Scientist: The target is dTDP-4-dehydrorhamnose 3,5-epimerase: MKSEIEGVIVRYLKQYNDDRGWLVELFRQDEIGSGVCPVMSYVSLTRPGIVRGPHEHKDQTDLFCFIGPSTFRLYLWDNRKESSTFGNSIKLDLGEDRWAAVIVPPGVVHGYKNIGSRDGLVYNAANRLYAGEGRNEPVDEIRHEDDTNSPFKIEN

The starting design is a 65-residue minibinder: MNFRSIQDMFQFFLLVMLLFEQGMSLEEILERLRERFGPRYVSQDGDELYFYPDGFNPDNADRFR

Folding the sequences together gives this model.
């Protein structure tokens, strides 16, 4: 049991070192569920102290990787009213000292802060193309960061 | 499915991380990725680099989040 939010999966990644260099254990398709099929990926640079999100998706699942540089505090809130874990939240410090991949299903509000002292990278593989096939659909993003009354707050 | 395996995605992430740790800017990393994969497979929007394993959608690269 890796998290207190249904459908969120946290897999800590191990780095194996030998004389040739290093290897890392990867996520397997059977470990991320049948509904997660990444179709694109991106890497975001986030400066120290800067927050991204919080937001959620209606239909998109994210696969986040926190492998550094820097350390990120990841915030998750279960906003799915029909979920057995509705209203639960998780806070995890992940990155250069604690490599992890995190599956975030639709309806789970998420955001992260670079809590380290240097520029950091967060990696995401999404199971939906931004704005759909050929960019012909609305962006699947429900943004909470601009709502001053939002219960989904990331500390500064 | 456009990714063949999680390994292909993770190899992209590791390559970006390696180049960044060598001191390269995102712009320099983009150029390296374009040389390796071709300009249809990678793009940049501000502080984000995008990878499209099937090489589609260059028209809307600036809109990715």
């Amino acid at each position: 049991m890796k998290s207190e939010i249904e459908g969120v999966i946290v897999r800590y990644l191990k780095q194996y070192n030998d004389d040739r260099g290093w290897l890392v254990e990867l996520f397997r398709q059977d470990e991320i569920g049948s509904g997660v099929c990444p179709v694109m990926s991106y890497v975001s640079l986030t400066r120290p102290g800067i927050v991204r999100g919080p937001h959620e998706h209606k239909d998109q699942t994210d696969l986040f990787c926190f492998i550094g540089p820097s350390t990120f505090r990841l915030y998750l809130w279960d906003n799915r009213k029909e979920s057995s874990t509705f209203g639960n939240s998780i806070k995890l410090d992940l990155g250069e000292d604690r490599w992890a991949a995190v599956i975030v299903p639709p309806g789970v509000v998420h955001g992260y802060k670079n809590i380290g002292s240097r520029d950091g990278l967060v990696y995401n593989a999404a199971n939906r193309l931004y704005a759909g096939e050929g960019r012909n659909e609305p962006v699947d993003e429900i943004r909470h960061e601009d709502d001053t009354n939002s219960p989904f707050k990331i500390e500064n | 499915m456009n990714f063949r395996s999680i390994q292909d995605m993770f190899q992209f992430f590791l390559l970006v991380m390696l180049l960044f740790e060598q001191g390269m800017s995102l712009e320099e990393i983009l150029e390296r990725l374009r040389e390796r994969f071709g300009p249809r497979y990678v793009s940049q929007d501000g502080d984000e680099l995008y990878f499209y394993p099937d090489g589609f959608n260059p028209d809307n690269a600036d809109r990715f989040r």

How does it sit?

Colleague: All structures and binding outcomes here are computed, not measured. The binder's first helix lies against target W22, V43 and Y123, while binder D47, L49 and F51 pair backbones with target L45, V43 and S41.

Scientist: The first candidate carries binder mutations M1→A, M17→F and Y50→W. M1 touches target C37; M17, target W22, W99 and Y123; Y50, target M40 and Y42. Should it keep, gain or lose binding?

Colleague: Likely gain, making it the incumbent. F17 trades target W99 for P69, W50 keeps both partners, and A1 grazes C37. Larger aromatics may pack better, but no mutation is isolated.

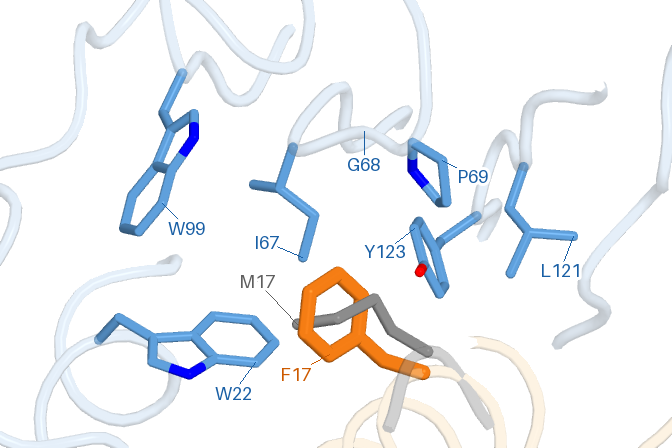
M17→F near target W22, P69 and Y123, with the old side chain gray, the new orange and the target blue. Dashes in these pictures mark polar contacts in a single prediction; a bond that most other predictions lack is treated as absent in the text.

Scientist: S5→E and F51→V? S5 grazes target P38; F51 pairs with target S41. Is predicted binding up, down or flat?

Colleague: Down. V51 keeps the backbone bond, E5 has no steady contact, and binder F17 loses target Y123. Valine may support the strand less well, or glutamate may be responsible.

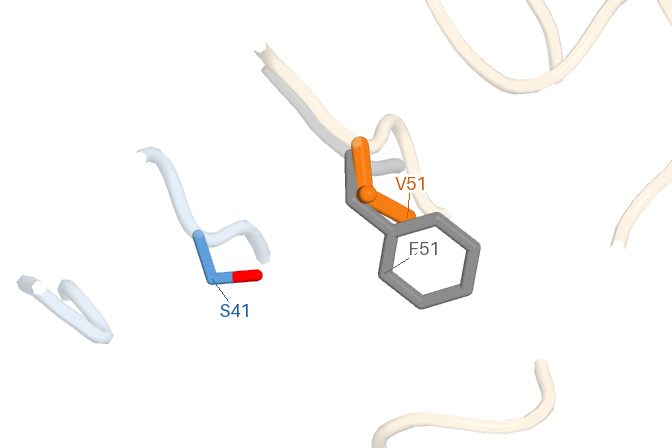
F51→V beside target S41.

Scientist: Do A1→P, S43→A and D62→P push predicted affinity up or down? Only A1 even brushes the target, at C37.

Colleague: Neither direction, it seems, so the incumbent stays. None of the replacements holds a target contact, which probably explains it.

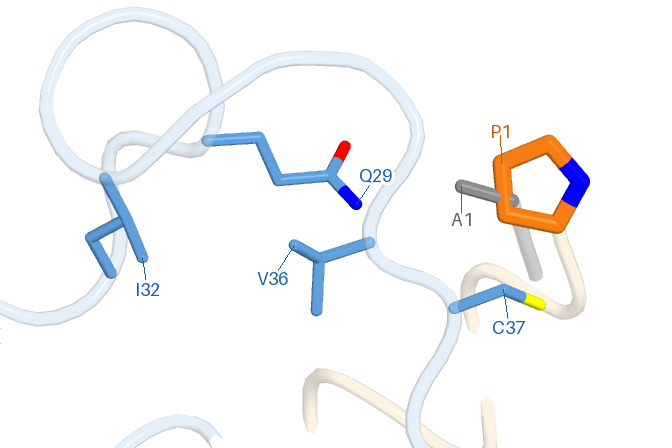
A1→P near target V36 and C37.

Scientist: L49 pairs with target V43, and R63 rests on target R135. Is binding expected to survive L49→N and R63→F?

Colleague: A large loss is likely, and no reliable pose emerges. Polar asparagine may destabilize the pairing strand, though F63 could contribute.

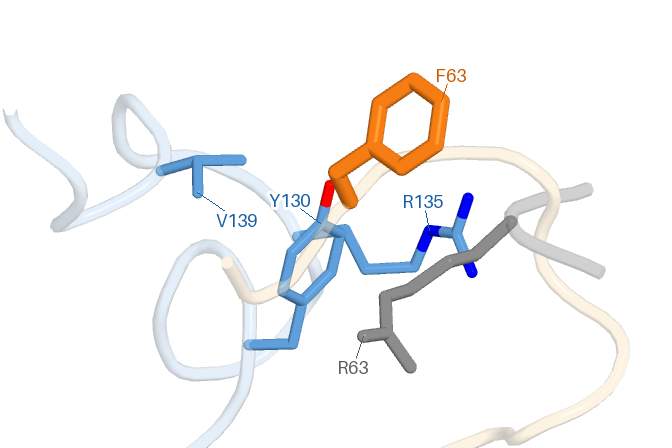
R63→F overlaid on the incumbent's pose, near target Y130 and R135.

Scientist: E48 touches target S44; N57 has no steady partner. Up, down or flat after E48→F and N57→A?

Colleague: Up, by prediction, and this becomes the incumbent. F48 meets target Y42, S44 and R52, binder D47 gains a salt bridge to R52, and A57 stays uninvolved. A neutral side chain may suit this patch better than glutamate, though the mutations aren't separated.

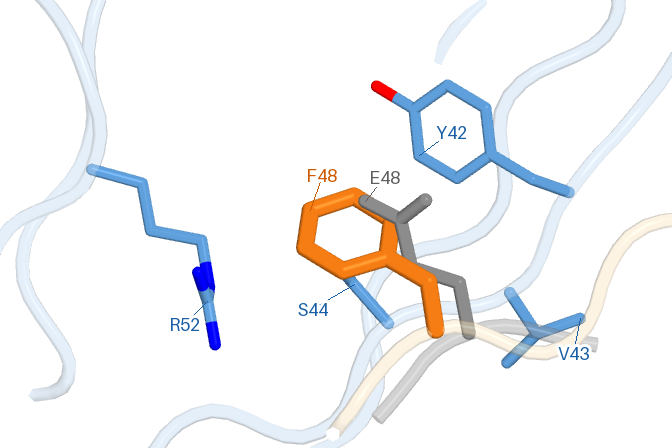
E48→F among target Y42, S44 and R52.

Scientist: Which way do F13→W, F48→M and F56→D move affinity? F13 sits among target F27, S41, V43 and Y123 through A125; F48 covers the patch just described; F56 grazes target R135.

Colleague: Neither way, as modelled. W13 hydrogen-bonds to target S41 and reaches L26 and C65, while M48 loses R52 and D56 disengages. Gains and losses may cancel.

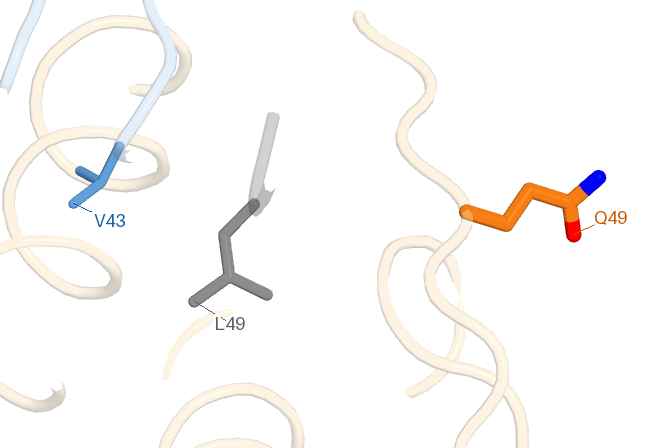
L49→Q overlaid on the incumbent's pose, beside target V43.

Scientist: Before settling that, take the candidate that precedes it, L49→Q with Y52→G. L49 pairs with target V43; Y52 touches target M40 and R135. Does affinity rise or fall?

Colleague: It is predicted to fall sharply, with no trustworthy pose. A polar residue at 49 is again suspect, but glycine also removes a contacting ring. The incumbent stays through both candidates.

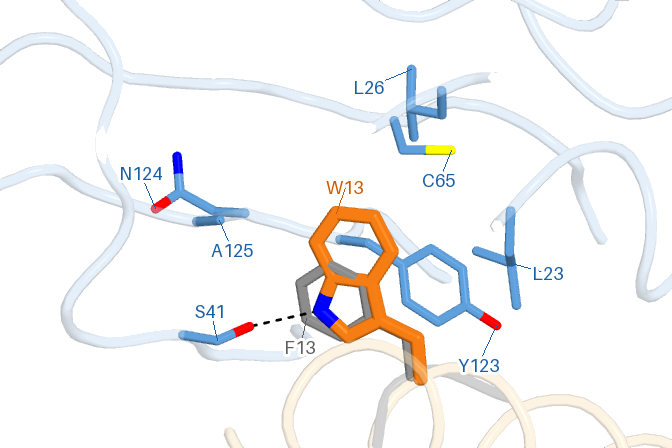
F13→W among target L26, S41, C65 and Y123.

Scientist: Next come F13→V, F17→Y and D47→L. F13 occupies its broad site, F17 touches target I67 and Y123, and D47 forms salt bridges with target R47 and R52. Keep, gain or lose binding?

Colleague: Likely keep it, without displacing the incumbent. V13 touches only target L23 and Y123; L47 loses the salt bridges but retains backbone pairing. Y17 hydrogen-bonds to the backbone of target Y123, perhaps compensating.

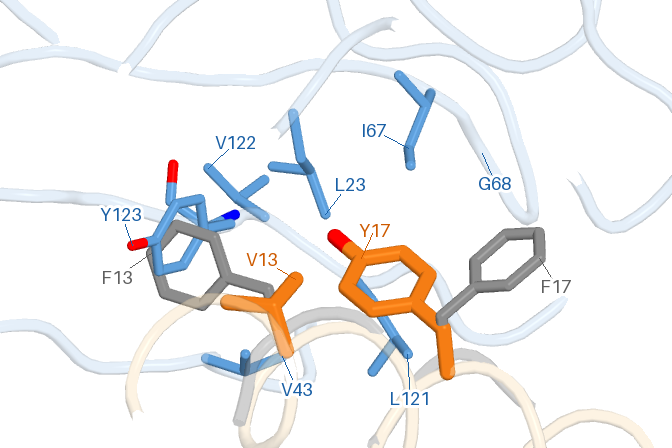
F13→V and F17→Y near target L23, I67 and Y123.

Scientist: F12 lies across target S41, Y42 and V43, and D47 holds target L45 and both arginines. Up, down or flat with F12→H and D47→Y?

Colleague: Far down in the prediction, and the pose moves. H12 only grazes S41, while Y47 keeps L45 and hydrogen-bonds to target R47. Lost hydrophobic packing at 12 is plausible, though tyrosine's bulk may matter too.

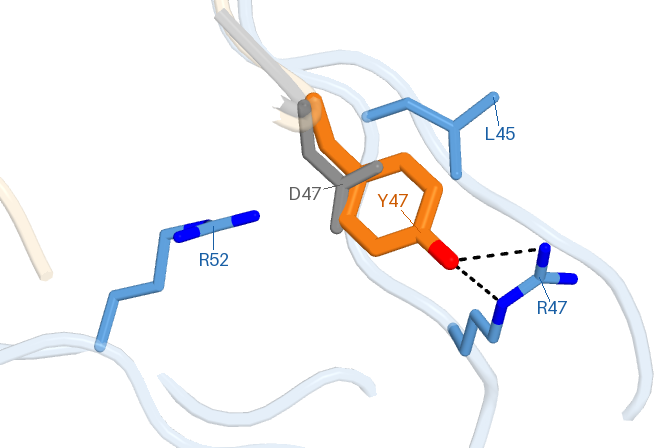
D47→Y beside target L45, R47 and R52.

Scientist: What is your view of F13→A with F48→Q? The old rings contact the target around Y123 and Y42, respectively.

Colleague: Predicted affinity hardly moves. A13 keeps only Y123, Q48 hydrogen-bonds to target S44, and binder F12 and F17 add contacts. Neighbors may cover for the missing ring at 13.

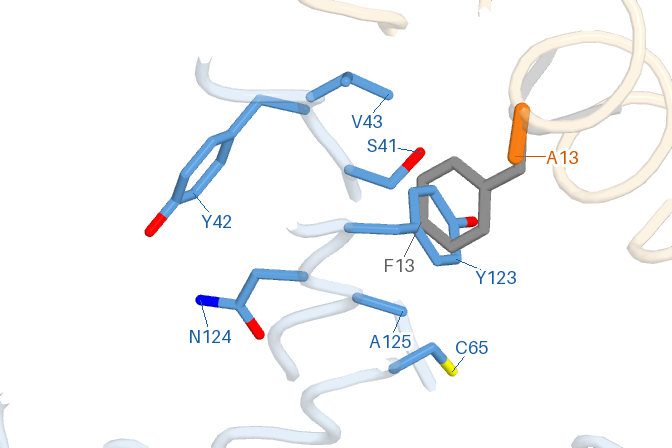
F13→A near target V43, Y123 and N124.

Scientist: M9 touches target P38; W50 touches target M40, Y42 and Y130. Should M9→W with W50→L keep, gain or lose binding?

Colleague: Likely lose a great deal. W9 adds target M40, S41 and A125, but L50 retains only Y42. Position 50 may need an aromatic ring, or W9 may crowd the interface.

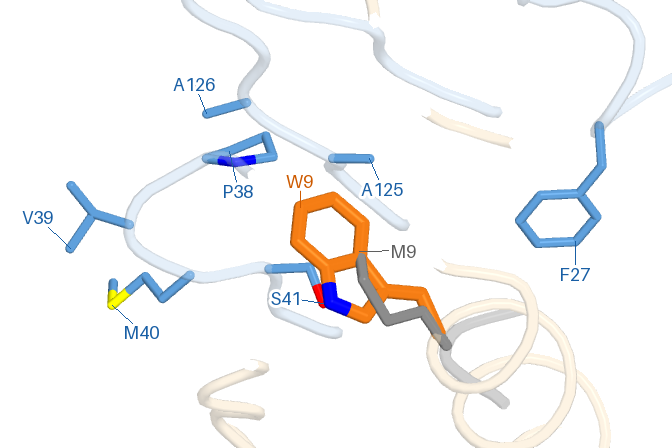
M9→W among target P38, M40, S41 and A125.

Scientist: F13→G, D47→N and W50→Y replace the ring by target Y123, the charge facing target R47 and R52, and the indole reaching target Y130. Up, down or flat?

Colleague: Flat, as computed. G13 makes little contact, N47 keeps the backbone bond, and Y50 holds target M40 and Y42. Binder M9 and F12 now engage Y123, possibly compensating.

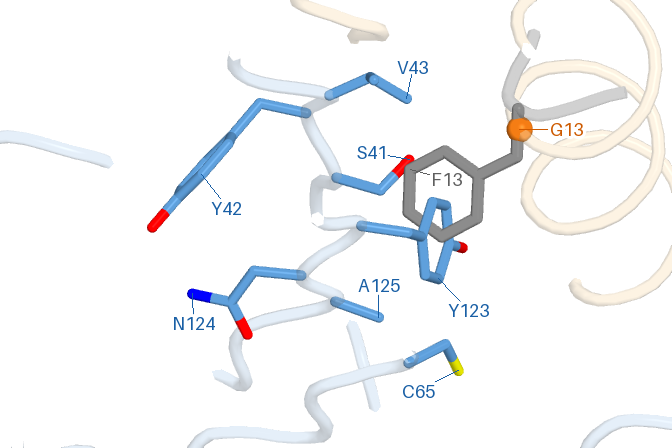
F13→G near target V43 and Y123.

Scientist: Do L14→I and L49→F push affinity up or down? L14 touches target D19 and W22; L49 pairs with target V43.

Colleague: Down is the prediction. I14 merely brushes target W22 and L23. F49 keeps its backbone bond, but binder L26 loses target L45. Shape may matter at either position, beyond hydrophobicity.

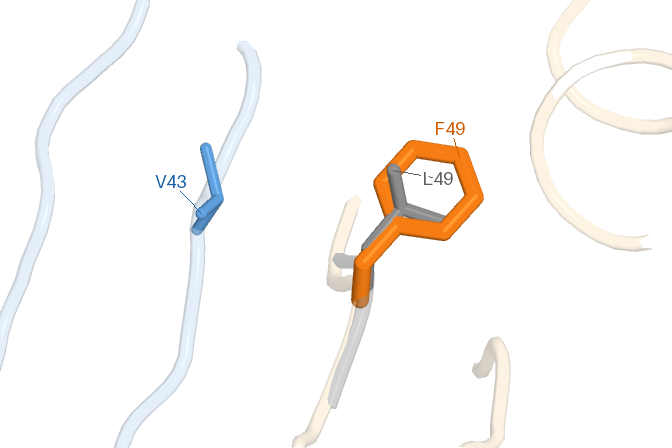
L49→F beside target V43.

Scientist: D47 and F51 pair with target L45 and S41. Is binding expected to hold, grow or weaken with D47→Y and F51→R?

Colleague: Likely to weaken greatly, with no dependable pose to interpret. Arginine may disrupt the strand's packing, although Y47 also appears in an earlier large loss.

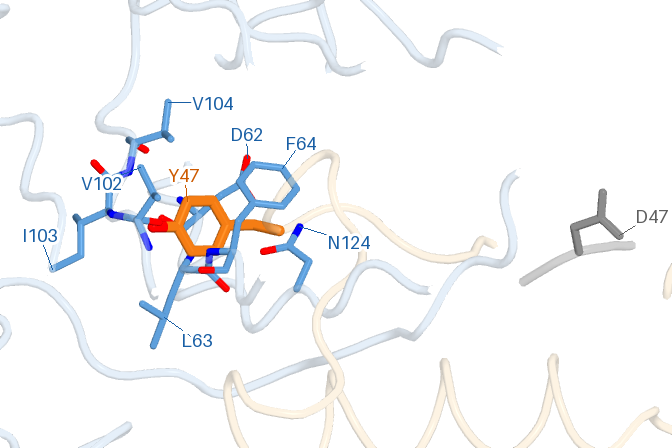
D47→Y overlaid on the incumbent's pose, with target D62, F64 and N124 drawn.

Scientist: Now F12→L, F13→V and L26→I. Both rings touch target S41 and V43, among others; L26 touches target L45. Up, down or flat?

Colleague: Predicted binding is far down, with a shifted pose. L12 loses steady contact, V13 keeps only target Y123, and I26 retains L45. Since V13 is tolerated elsewhere, suspicion falls on losing F12, perhaps worsened by removing both rings.

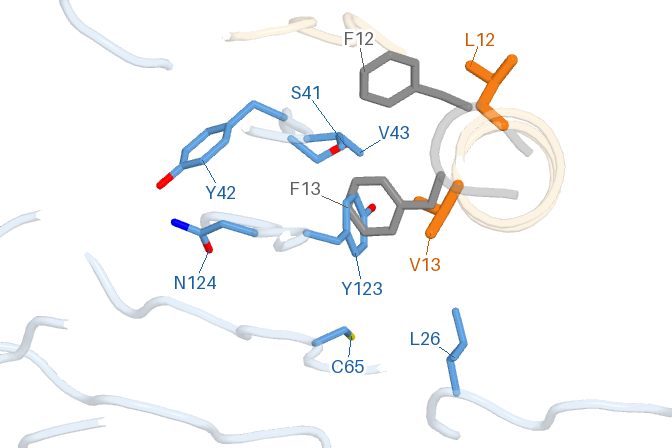
F12→L and F13→V near target S41, V43 and Y123.

Scientist: Which way do M9→I, Q11→T and R63→E push affinity? Only M9 has a steady partner, target P38.

Colleague: Neither, the prediction suggests. I9 keeps P38 and adds target S41, while T11 and E63 remain unengaged, so the interface probably changes little.

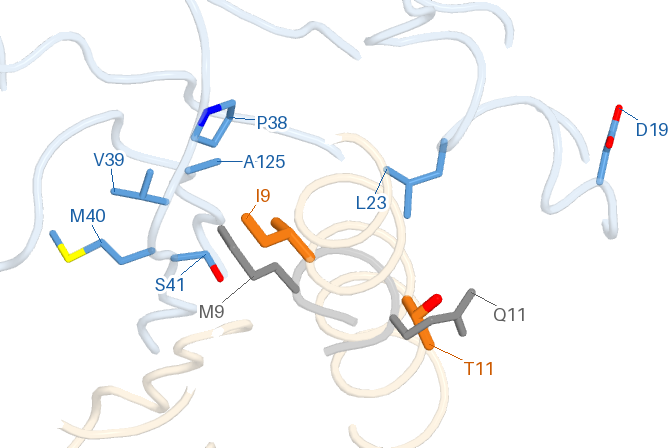
M9→I and Q11→T with target L23, P38 and S41.

Scientist: Which design is best overall?

Colleague: The incumbent carrying M1→A, M17→F, E48→F, Y50→W and N57→A, predicted to bind far better than the start: ANFRSIQDMFQFFLLVFLLFEQGMSLEEILERLRERFGPRYVSQDGDFLWFYPDGFAPDNADRFR

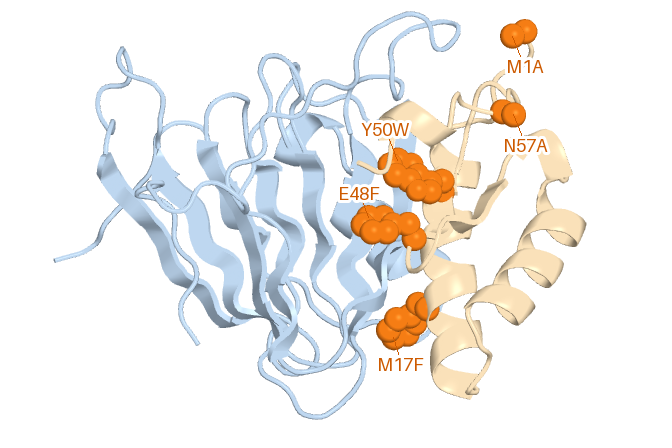
The final complex, with the target pale blue, the binder pale orange and the side chains changed from the start as orange spheres.

Scientist: What does this target want from a binder?

Colleague: The predictions favor a hydrophobic helix beside a strand paired with target S41 through L45. On the binder's helix, they favor phenylalanine at 12, leucine at 14 and an aromatic at 17. On its strand, they favor a neutral residue at 48, leucine at 49, an aromatic at 50 and phenylalanine at 51. Position 13 tolerates many sizes while F12 is present, and the salt bridges at 47 appear dispensable.

They disfavor polar residues at 49, valine or arginine at 51, replacing F12, and W9 combined with L50; tyrosine at 47 is also suspect. Because mutations always come in groups, each preference remains an inference.